A phenylalanine flanked by leucine and isoleucine side chains marked the binding site on the target, a bacterial anti-sigma factor antagonist. The starting design was a helical minibinder of 72 residues.

Target sequence: MQIERQSIGTVVVLSPKGRLDGTSCPAFEAEVLAALDSSAGRLAVDLAGLDYISSAGLRVLLIAAKRSKASGGKVVLSGMRPEIREVFDISGFSAIFQILPGRDEAIAAFA

Starting binder: SEEAKEIYREAIVEELDEGEIEEYFRKLEKLEELAKNPKFKKLAKKMKKKVKKAFKKIEKKALKKIRKKINN

Backbone model:
């Protein structure tokens, strides 16, 4: 799994590609924590390249939400494919994140 | 408003404490396991309902805390 990282103003954007499962989640968590530290909690996660997310992946995003709040920031998600959005809806995780159609909208949510 | 939605989201995240987080994720992990095999379709559907109920309980607690803060 590849994770692209980009800094845009005060916001760090992470773009995981492929699958967030038990094998890939430790690397994703490390990138998320580093991004939150370097951005004072202002994190956008672009999920457009993601075709699978496990419960472990959802747990990483919850950790990110808690950590970002502690730093005065927030986590915004974007670009969910329908199969990913269904996982968020079933789990109830749709209720705990701002979810936007694309990367540009997610970055604008920090303005 | 978006500000109100953010307060709501933050309250839900806060309501998920260490104990509630682990219990919730145990249910979610069980659903994930059952969903892998069509043989367990009925059990997976039953577990999906339990996951939704567990999350609604968290939402209700968060909403109660928001109302209490407003009334102070």
């Amino acid at each position: 799994m590849q994770i692209e990282r980009q800094s845009i103003g005060t916001v760090v954007v992470l773009s995981p590609k492929g699958r967030l499962d038990g094998t890939s989640c430790p690397a994703f968590e490390a990138e998320v924590l580093a991004a939150l530290d370097s951005s004072a909690g202002r994190l956008a996660v672009d999920l457009a390249g993601l075709d699978y997310i496990s419960s472990a992946g959802l747990r990483v995003l919850l950790i990110a939400a808690k950590r970002s709040k502690a730093s005065g920031g927030k986590v915004v998600l974007s670009g969910m494919r329908p199969e990913i959005r269904e996982v968020f809806d079933i789990s109830g995780f749709s209720a705990i994140f701002q979810i936007l159609p694309g990367r540009d909208e997610a970055i604008a949510a920090f303005a | 408003s978006e500000e109100a939605k953010e307060i709501y989201r933050e309250a839900i995240v806060e309501e998920l404490d260490e104990g509630e987080i682990e219990e919730y994720f145990r249910k979610l992990e069980k659903l994930e396991e059952l969903a892998k095999n069509p043989k367990f379709k009925k059990l997976a559907k039953k577990m999906k309902k339990k996951v939704k109920k567990a999350f609604k309980k968290i939402e209700k607690k968060a909403l109660k805390k928001i109302r209490k803060k407003i009334n102070n």

Every structure and outcome here reflects a computed view of the interface, not a laboratory measurement. Each round was compared with the baseline, the best design up to that point.

## Round 1: Glu32Ser

Engineered into the baseline, Glu32Ser loosened predicted binding greatly. On binder helix 2, Glu32 had hydrogen-bonded to target Tyr52 and Ser55, including the Ser55 backbone. Serine, probably too short, held no steady contact, and a new hydrogen bond from binder Glu29 to target Ser55 did not compensate.

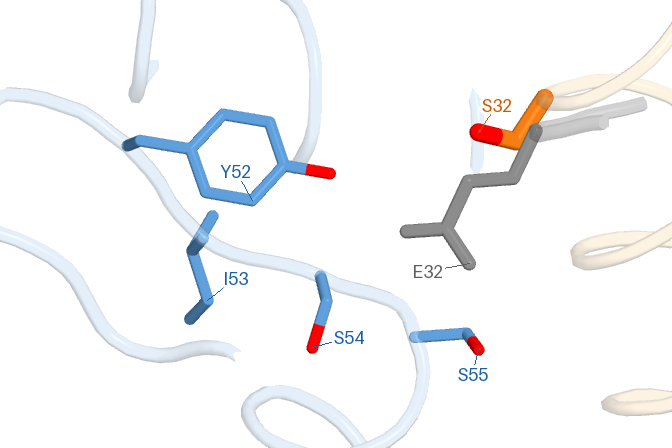
Glu32Ser, with the old side chain gray, the new one orange and target Tyr52, Ser54 and Ser55 blue. Throughout, dashed lines are the polar contacts of just the one model drawn; a bond that most other predictions lack is treated as absent in the text.

## Round 2: Glu10Lys + Leu28Phe + Glu32Asn

Glu10Lys + Leu28Phe + Glu32Asn yielded a binder expected to grip far less firmly. Lys10 added a hydrogen bond to the target's Gly73 backbone, Phe28 traded target Ser55 and Ser91 for Ile90, and Asn32 found no steady partner. Losing Glu32 plausibly contributed, though its share was not isolated.

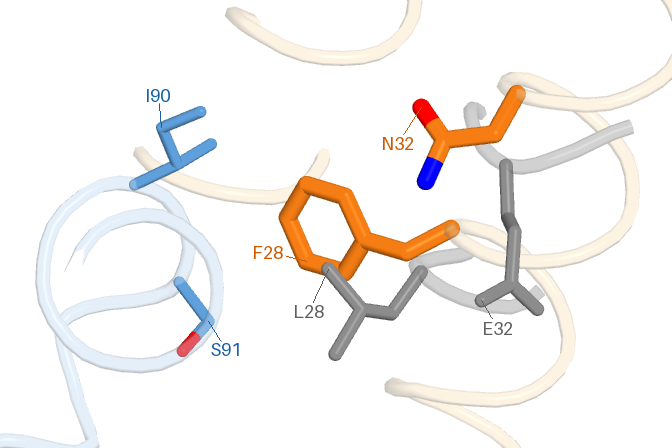
Leu28Phe and Glu32Asn with target Ile90 and Ser91, the old binder overlaid on the new pose.

## Round 3: Arg9Lys + Glu29Asp + Glu32Arg

The predicted call on Arg9Lys + Glu29Asp + Glu32Arg was reduced binding. Lys9 left target Gln98 and hydrogen-bonded to the neighbouring Phe97 backbone, while Asp29 bonded to target Ser55. Arg32 reached target Val87 and the Ile53 backbone, possibly a poor exchange for the glutamate's hydrogen bonds.

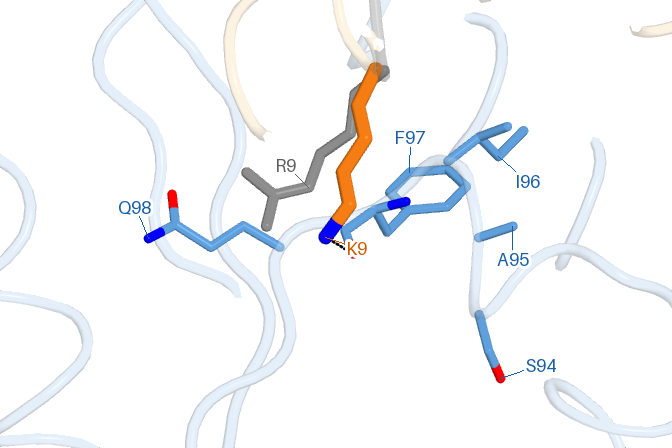
Arg9Lys beside target Ala95, Ile96, Phe97 and Gln98.

## Round 4: Phe55Leu

When Phe55Leu was introduced, modelled binding weakened sharply. From binder helix 3, the ring had covered target Gly92, Ala95 and Ile96, whereas leucine retained only Gly92. A surface built partly from such small residues probably needed a broad side chain to cover it.

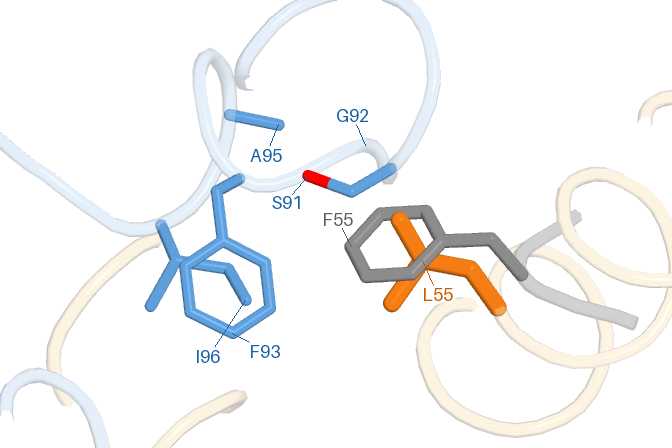
Phe55Leu with target Gly92, Phe93, Ala95 and Ile96.

## Round 5: Phe25Leu

According to the prediction, Phe25Leu decreased binding by a wide margin. Phe25, on binder helix 2, had nestled among target Leu58, Arg59, Leu62 and Phe93. Leucine touched only Arg59, suggesting that it was too small to fill this largely hydrophobic hollow.

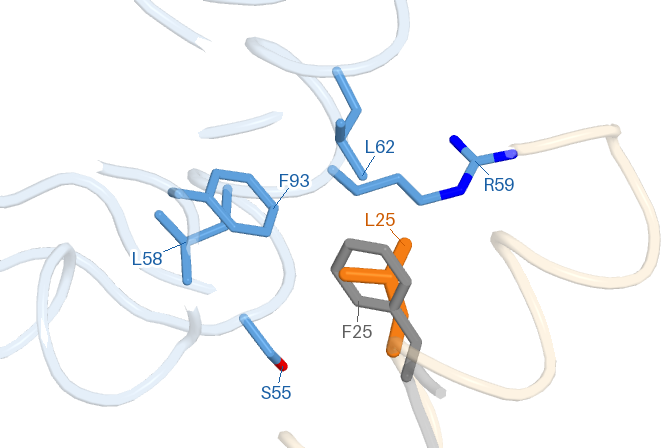
Phe25Leu among target Leu58, Arg59, Leu62 and Phe93.

## Round 6: Glu32Ala

Glu32Ala registered as a large predicted regression from the baseline. Alanine's methyl group could not replace the hydrogen bonds to target Tyr52 and Ser55. New packing, of binder Tyr8 against target Ala95 and binder Glu29 against target Ser55, was apparently no substitute.

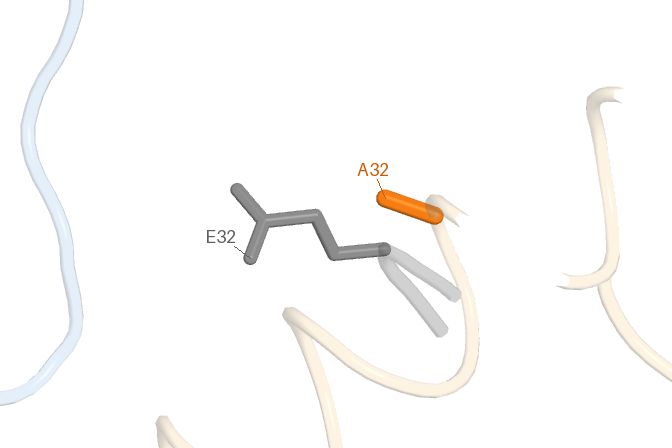
Glu32Ala, the old binder overlaid on the new pose, with no target residue near enough to draw.

## Round 7: Glu2His + Arg9Asn + Val13Gln

Built into the baseline, Glu2His + Arg9Asn + Val13Gln loosened computed binding. On binder helix 1, positions 2 and 9 both lost target Gln98, and position 13 lost target Leu62, Ala65 and Lys66. The new amides hydrogen-bonded to the target backbone at Ala95 and Ile96, which seemingly did not repay those losses.

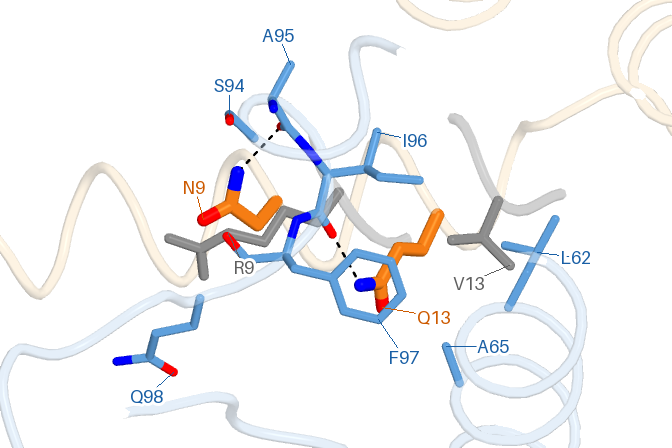
Arg9Asn and Val13Gln with target Leu62, Ala95, Ile96 and Gln98.

## Round 8: Glu2Arg + Asp17Tyr + Ile21Trp

Glu2Arg + Asp17Tyr + Ile21Trp gave a binder predicted to grip about as firmly as the baseline. Tyr17, in a binder loop, settled against target Lys66, and Trp21 reached target Arg59 as well as Leu62. Arg2 gave up the hydrogen bond to target Gln98. Gains and losses may have cancelled, and the substitutions were not kept.

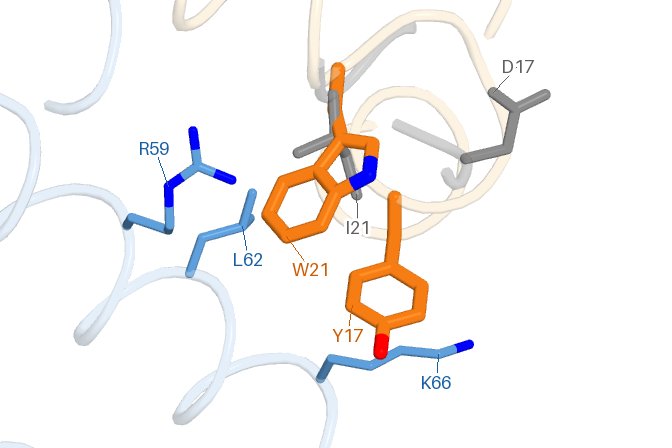
Ile21Trp and Asp17Tyr near target Arg59, Leu62 and Lys66.

## Round 9: Arg9Tyr + Glu10Leu + Leu16Tyr

For Arg9Tyr + Glu10Leu + Leu16Tyr, the predicted call was greatly reduced binding. Tyr9 kept target Ile96 but exchanged Phe97 and Gln98 for Lys69. Leu10 stayed against target Lys69, and Tyr16 added target Lys66. Binder Glu2 and Glu32 also lost their respective hydrogen bonds to target Gln98 and Tyr52, leaving several possible causes.

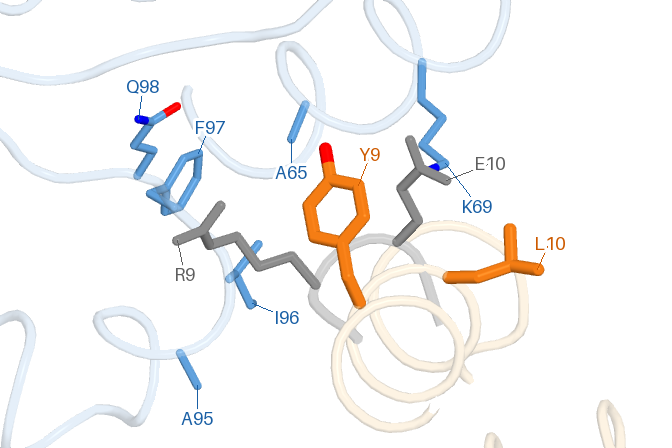
Arg9Tyr and Glu10Leu with target Lys69, Ile96, Phe97 and Gln98.

## Round 10: Leu28Val

With Leu28Val introduced, predicted binding weakened greatly. Leu28, on binder helix 2, had spanned target Ser55 and Ser91, while valine met only Ser91. Its shorter reach, or the poorer fit of a beta-branched residue in a helix, may have been responsible.

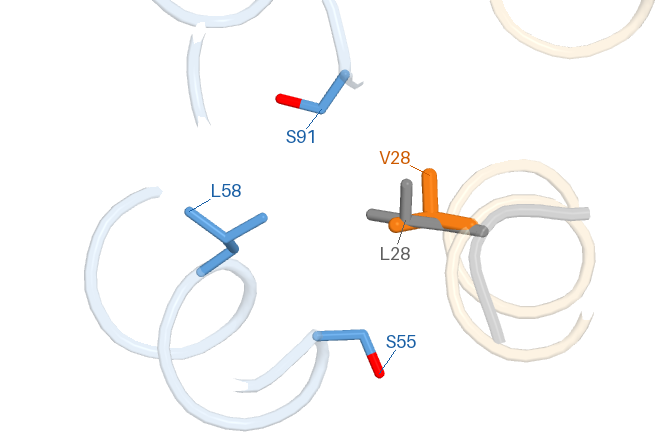
Leu28Val near target Ser55, Leu58 and Ser91.

## Round 11: Lys48Glu

According to the model, Lys48Glu increased binding, and it entered the baseline. Both side chains rested against target Ile90 from binder helix 3. Elsewhere, binder Glu6 gained target Lys74 and binder Phe55 gained target Phe93, but other packing was lost, so the contacts offered no clear explanation. Reduced repulsion within this lysine-rich helix was one possibility.

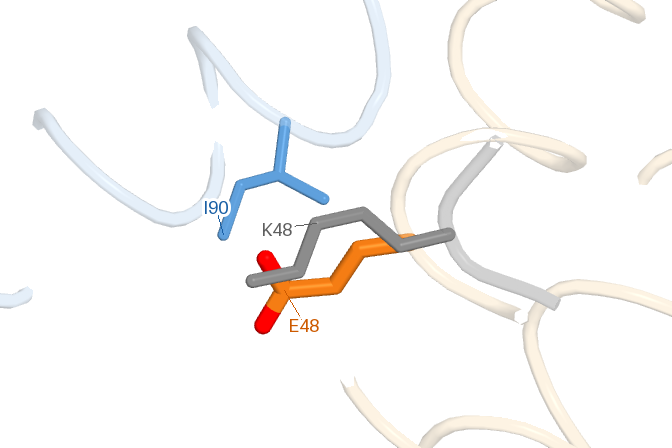
Lys48Glu beside target Ile90.

## Round 12: Leu31Ala

Leu31Ala came out as a predicted regression from the new baseline. Leu31, on binder helix 2, had only grazed target Ile90. With alanine there, that touch disappeared and binder Lys52 also lost Ile90, hinting that the bulkier residue had supported nearby packing.

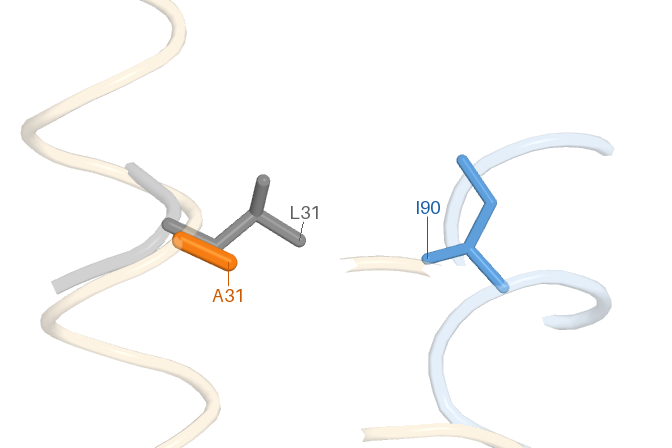
Leu31Ala near target Ile90.

## Round 13: Ile12Leu + Tyr24Phe + Leu31Tyr

Engineered into the baseline, Ile12Leu + Tyr24Phe + Leu31Tyr tightened predicted binding, and all three were carried forward. Leu12 lay against target Ala95 instead of Ile96. Phe24 gave up a hydrogen bond to the target's Ser91 backbone but still pressed on Ser91 and Phe93. Tyr31 made fuller contact with target Ile90, joined by binder Val51. Better burial of Ile90 may have helped, though no single substitution could be credited.

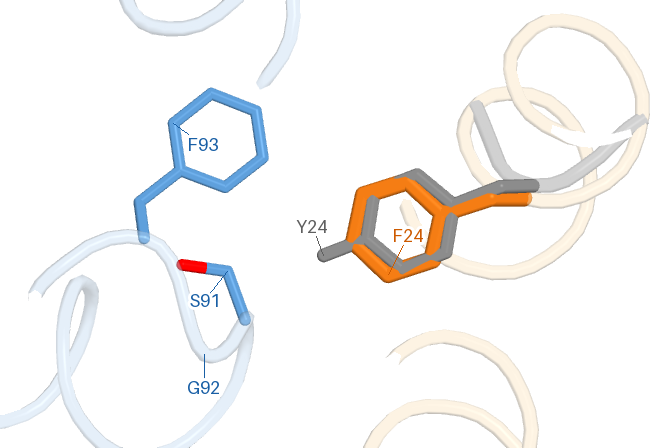
Tyr24Phe with target Ser91, Gly92 and Phe93.

## Round 14: Glu32Val

Glu32Val yielded a binder modelled to grip far less firmly. In this baseline, Glu32 had touched target Ser54 and hydrogen-bonded to both the side chain and backbone of Ser55. Valine merely leaned on target Tyr52. As with serine and alanine, losing the carboxylate's bonds was the likely cost.

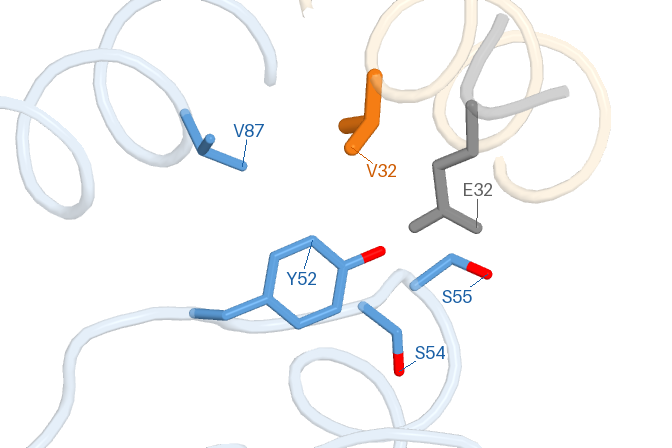
Glu32Val with target Tyr52, Ser54, Ser55 and Val87.

## Round 15: Glu10Lys + Val13Met + Glu48Ile

The computed call on Glu10Lys + Val13Met + Glu48Ile was much weaker binding. Lys10 remained against target Lys69, Met13 gained target Leu62 and Lys69 but left Ile96, and Ile48 lost target Ile90. Removing two acids and adding a base may also have been unfavorable near the target's lysines.

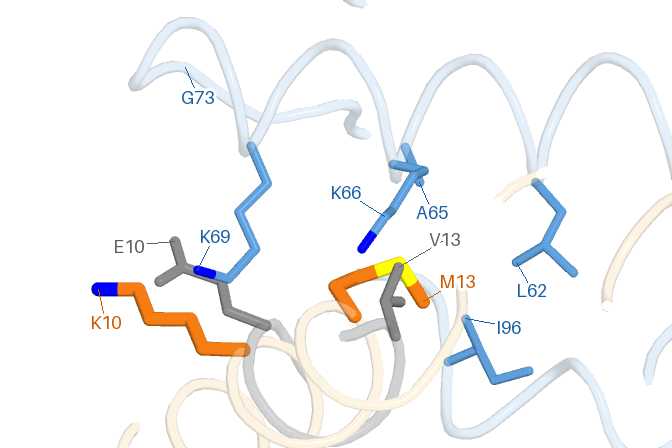
Val13Met and Glu10Lys with target Leu62, Lys66, Lys69 and Ile96.

## Round 16: Glu48Gln

Once Glu48Gln was introduced, expected binding weakened sharply. Glutamine still touched target Ile90, although distant binder Glu2 and Glu6 lost packing against target Gln98 and Lys74, respectively. Because glutamine is nearly the same shape as glutamate, the result pointed to a role for negative charge, even without a salt bridge to the target.

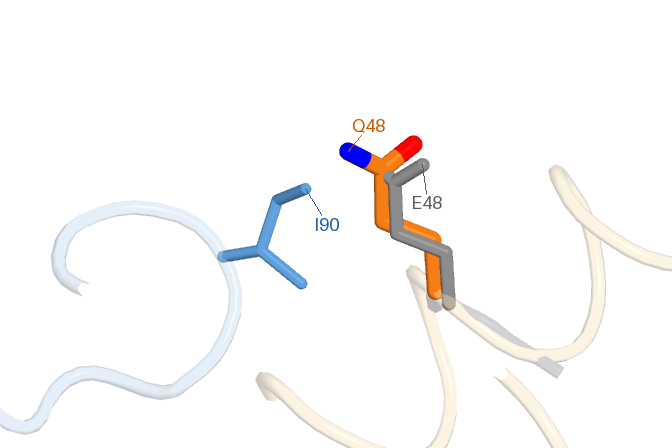
Glu48Gln beside target Ile90.

## Round 17: Arg9Tyr + Leu16Tyr + Phe24Tyr

According to the prediction, Arg9Tyr + Leu16Tyr + Phe24Tyr decreased binding greatly. Tyr16 engaged target Leu62 and Lys66, and Tyr24 restored the hydrogen bond to the target's Ser91 backbone. As in round 9, however, Tyr9 lost target Phe97 and Gln98, and binder Glu2 let go of Gln98. Arg9Tyr was a likely suspect, but Leu16Tyr accompanied it both times.

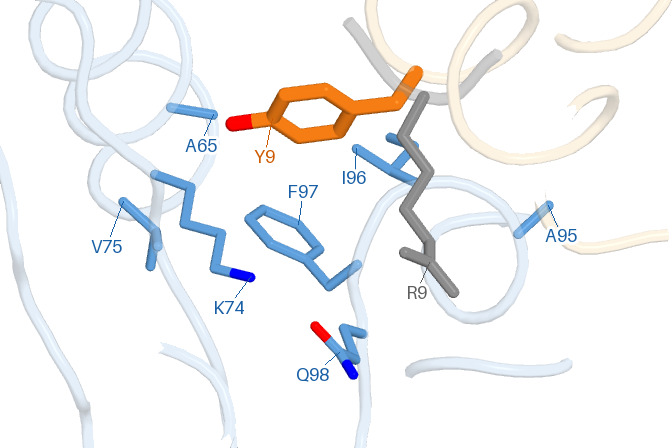
Arg9Tyr with target Lys74, Ile96, Phe97 and Gln98.

## Round 18: Leu28Arg + Tyr31Ser + Glu48Lys

Leu28Arg + Tyr31Ser + Glu48Lys registered as a steep predicted regression. Leu28 had touched target Ser55, while Tyr31 and Glu48 had met target Ile90. The new complex was too uncertain for its contacts to be read. Added positive charge and lost hydrophobic bulk were plausible causes on chemical grounds alone.

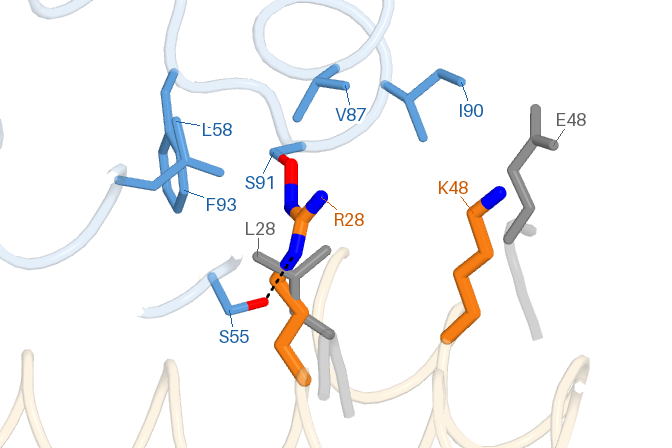
Leu28Arg and Glu48Lys with target Ser55, Ile90 and Ser91.

## Round 19: Phe25Asp + Glu48Lys + Phe55Met

Built into the baseline, Phe25Asp + Glu48Lys + Phe55Met loosened modelled binding greatly. Asp25 formed a salt bridge with target Arg59 and a hydrogen bond to Ser55, but lost Leu58, Leu62 and Phe93. Met55 lost target Ser91 and Ile96, while Lys48 stayed on target Ile90. Earlier single substitutions at these positions suggested that each could have contributed.

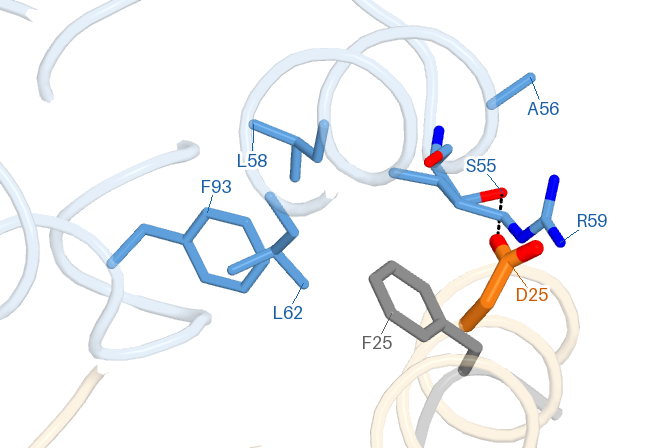
Phe25Asp among target Ser55, Leu58, Arg59, Leu62 and Phe93.

## The resulting design

The best design came from round 13 and carried Ile12Leu + Tyr24Phe + Leu31Tyr + Lys48Glu. It was predicted to bind far better than the start, with a confidently modelled interface.

Final binder: SEEAKEIYREALVEELDEGEIEEFFRKLEKYEELAKNPKFKKLAKKMEKKVKKAFKKIEKKALKKIRKKINN

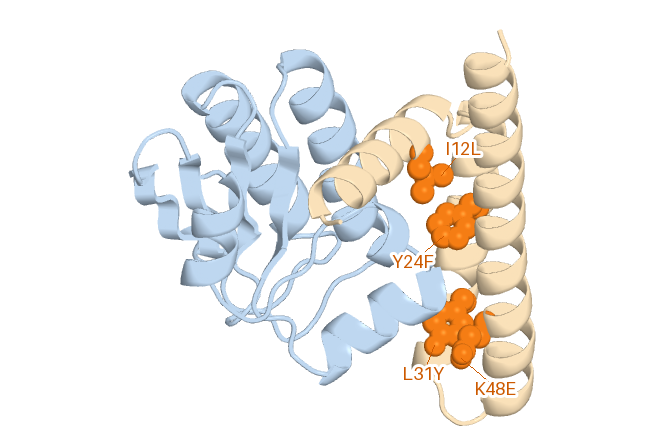
The final complex, with the target pale blue, the binder pale orange and side chains changed from the start as orange spheres.

The predictions favored aromatic packing around target Phe93. Binder Phe25 filled the space beside target Leu58 and Leu62, and binder Phe55 covered target Gly92 and Ile96, with leucine inadequate at either position. Binder position 28 preferred leucine to valine, and position 31 favored bulk near target Ile90. Binder Leu12, Phe24 and Tyr31 were supported only as a set.

Two binder glutamates were also favored: Glu32, apparently for its hydrogen bonds to target Ser55, and Glu48, probably for its charge. On less direct evidence, the predictions supported keeping binder Arg9 along target Ile96 to Gln98 and a compact Val13 beside target Ala65. Salt bridges from binder Glu14 to target Lys69 and binder Glu22 to target Arg59 were present but untested. The changes to avoid, by these predictions, were replacing Glu32 or Glu48, shrinking the central hydrophobic side chains, and trading their packing for polar contacts.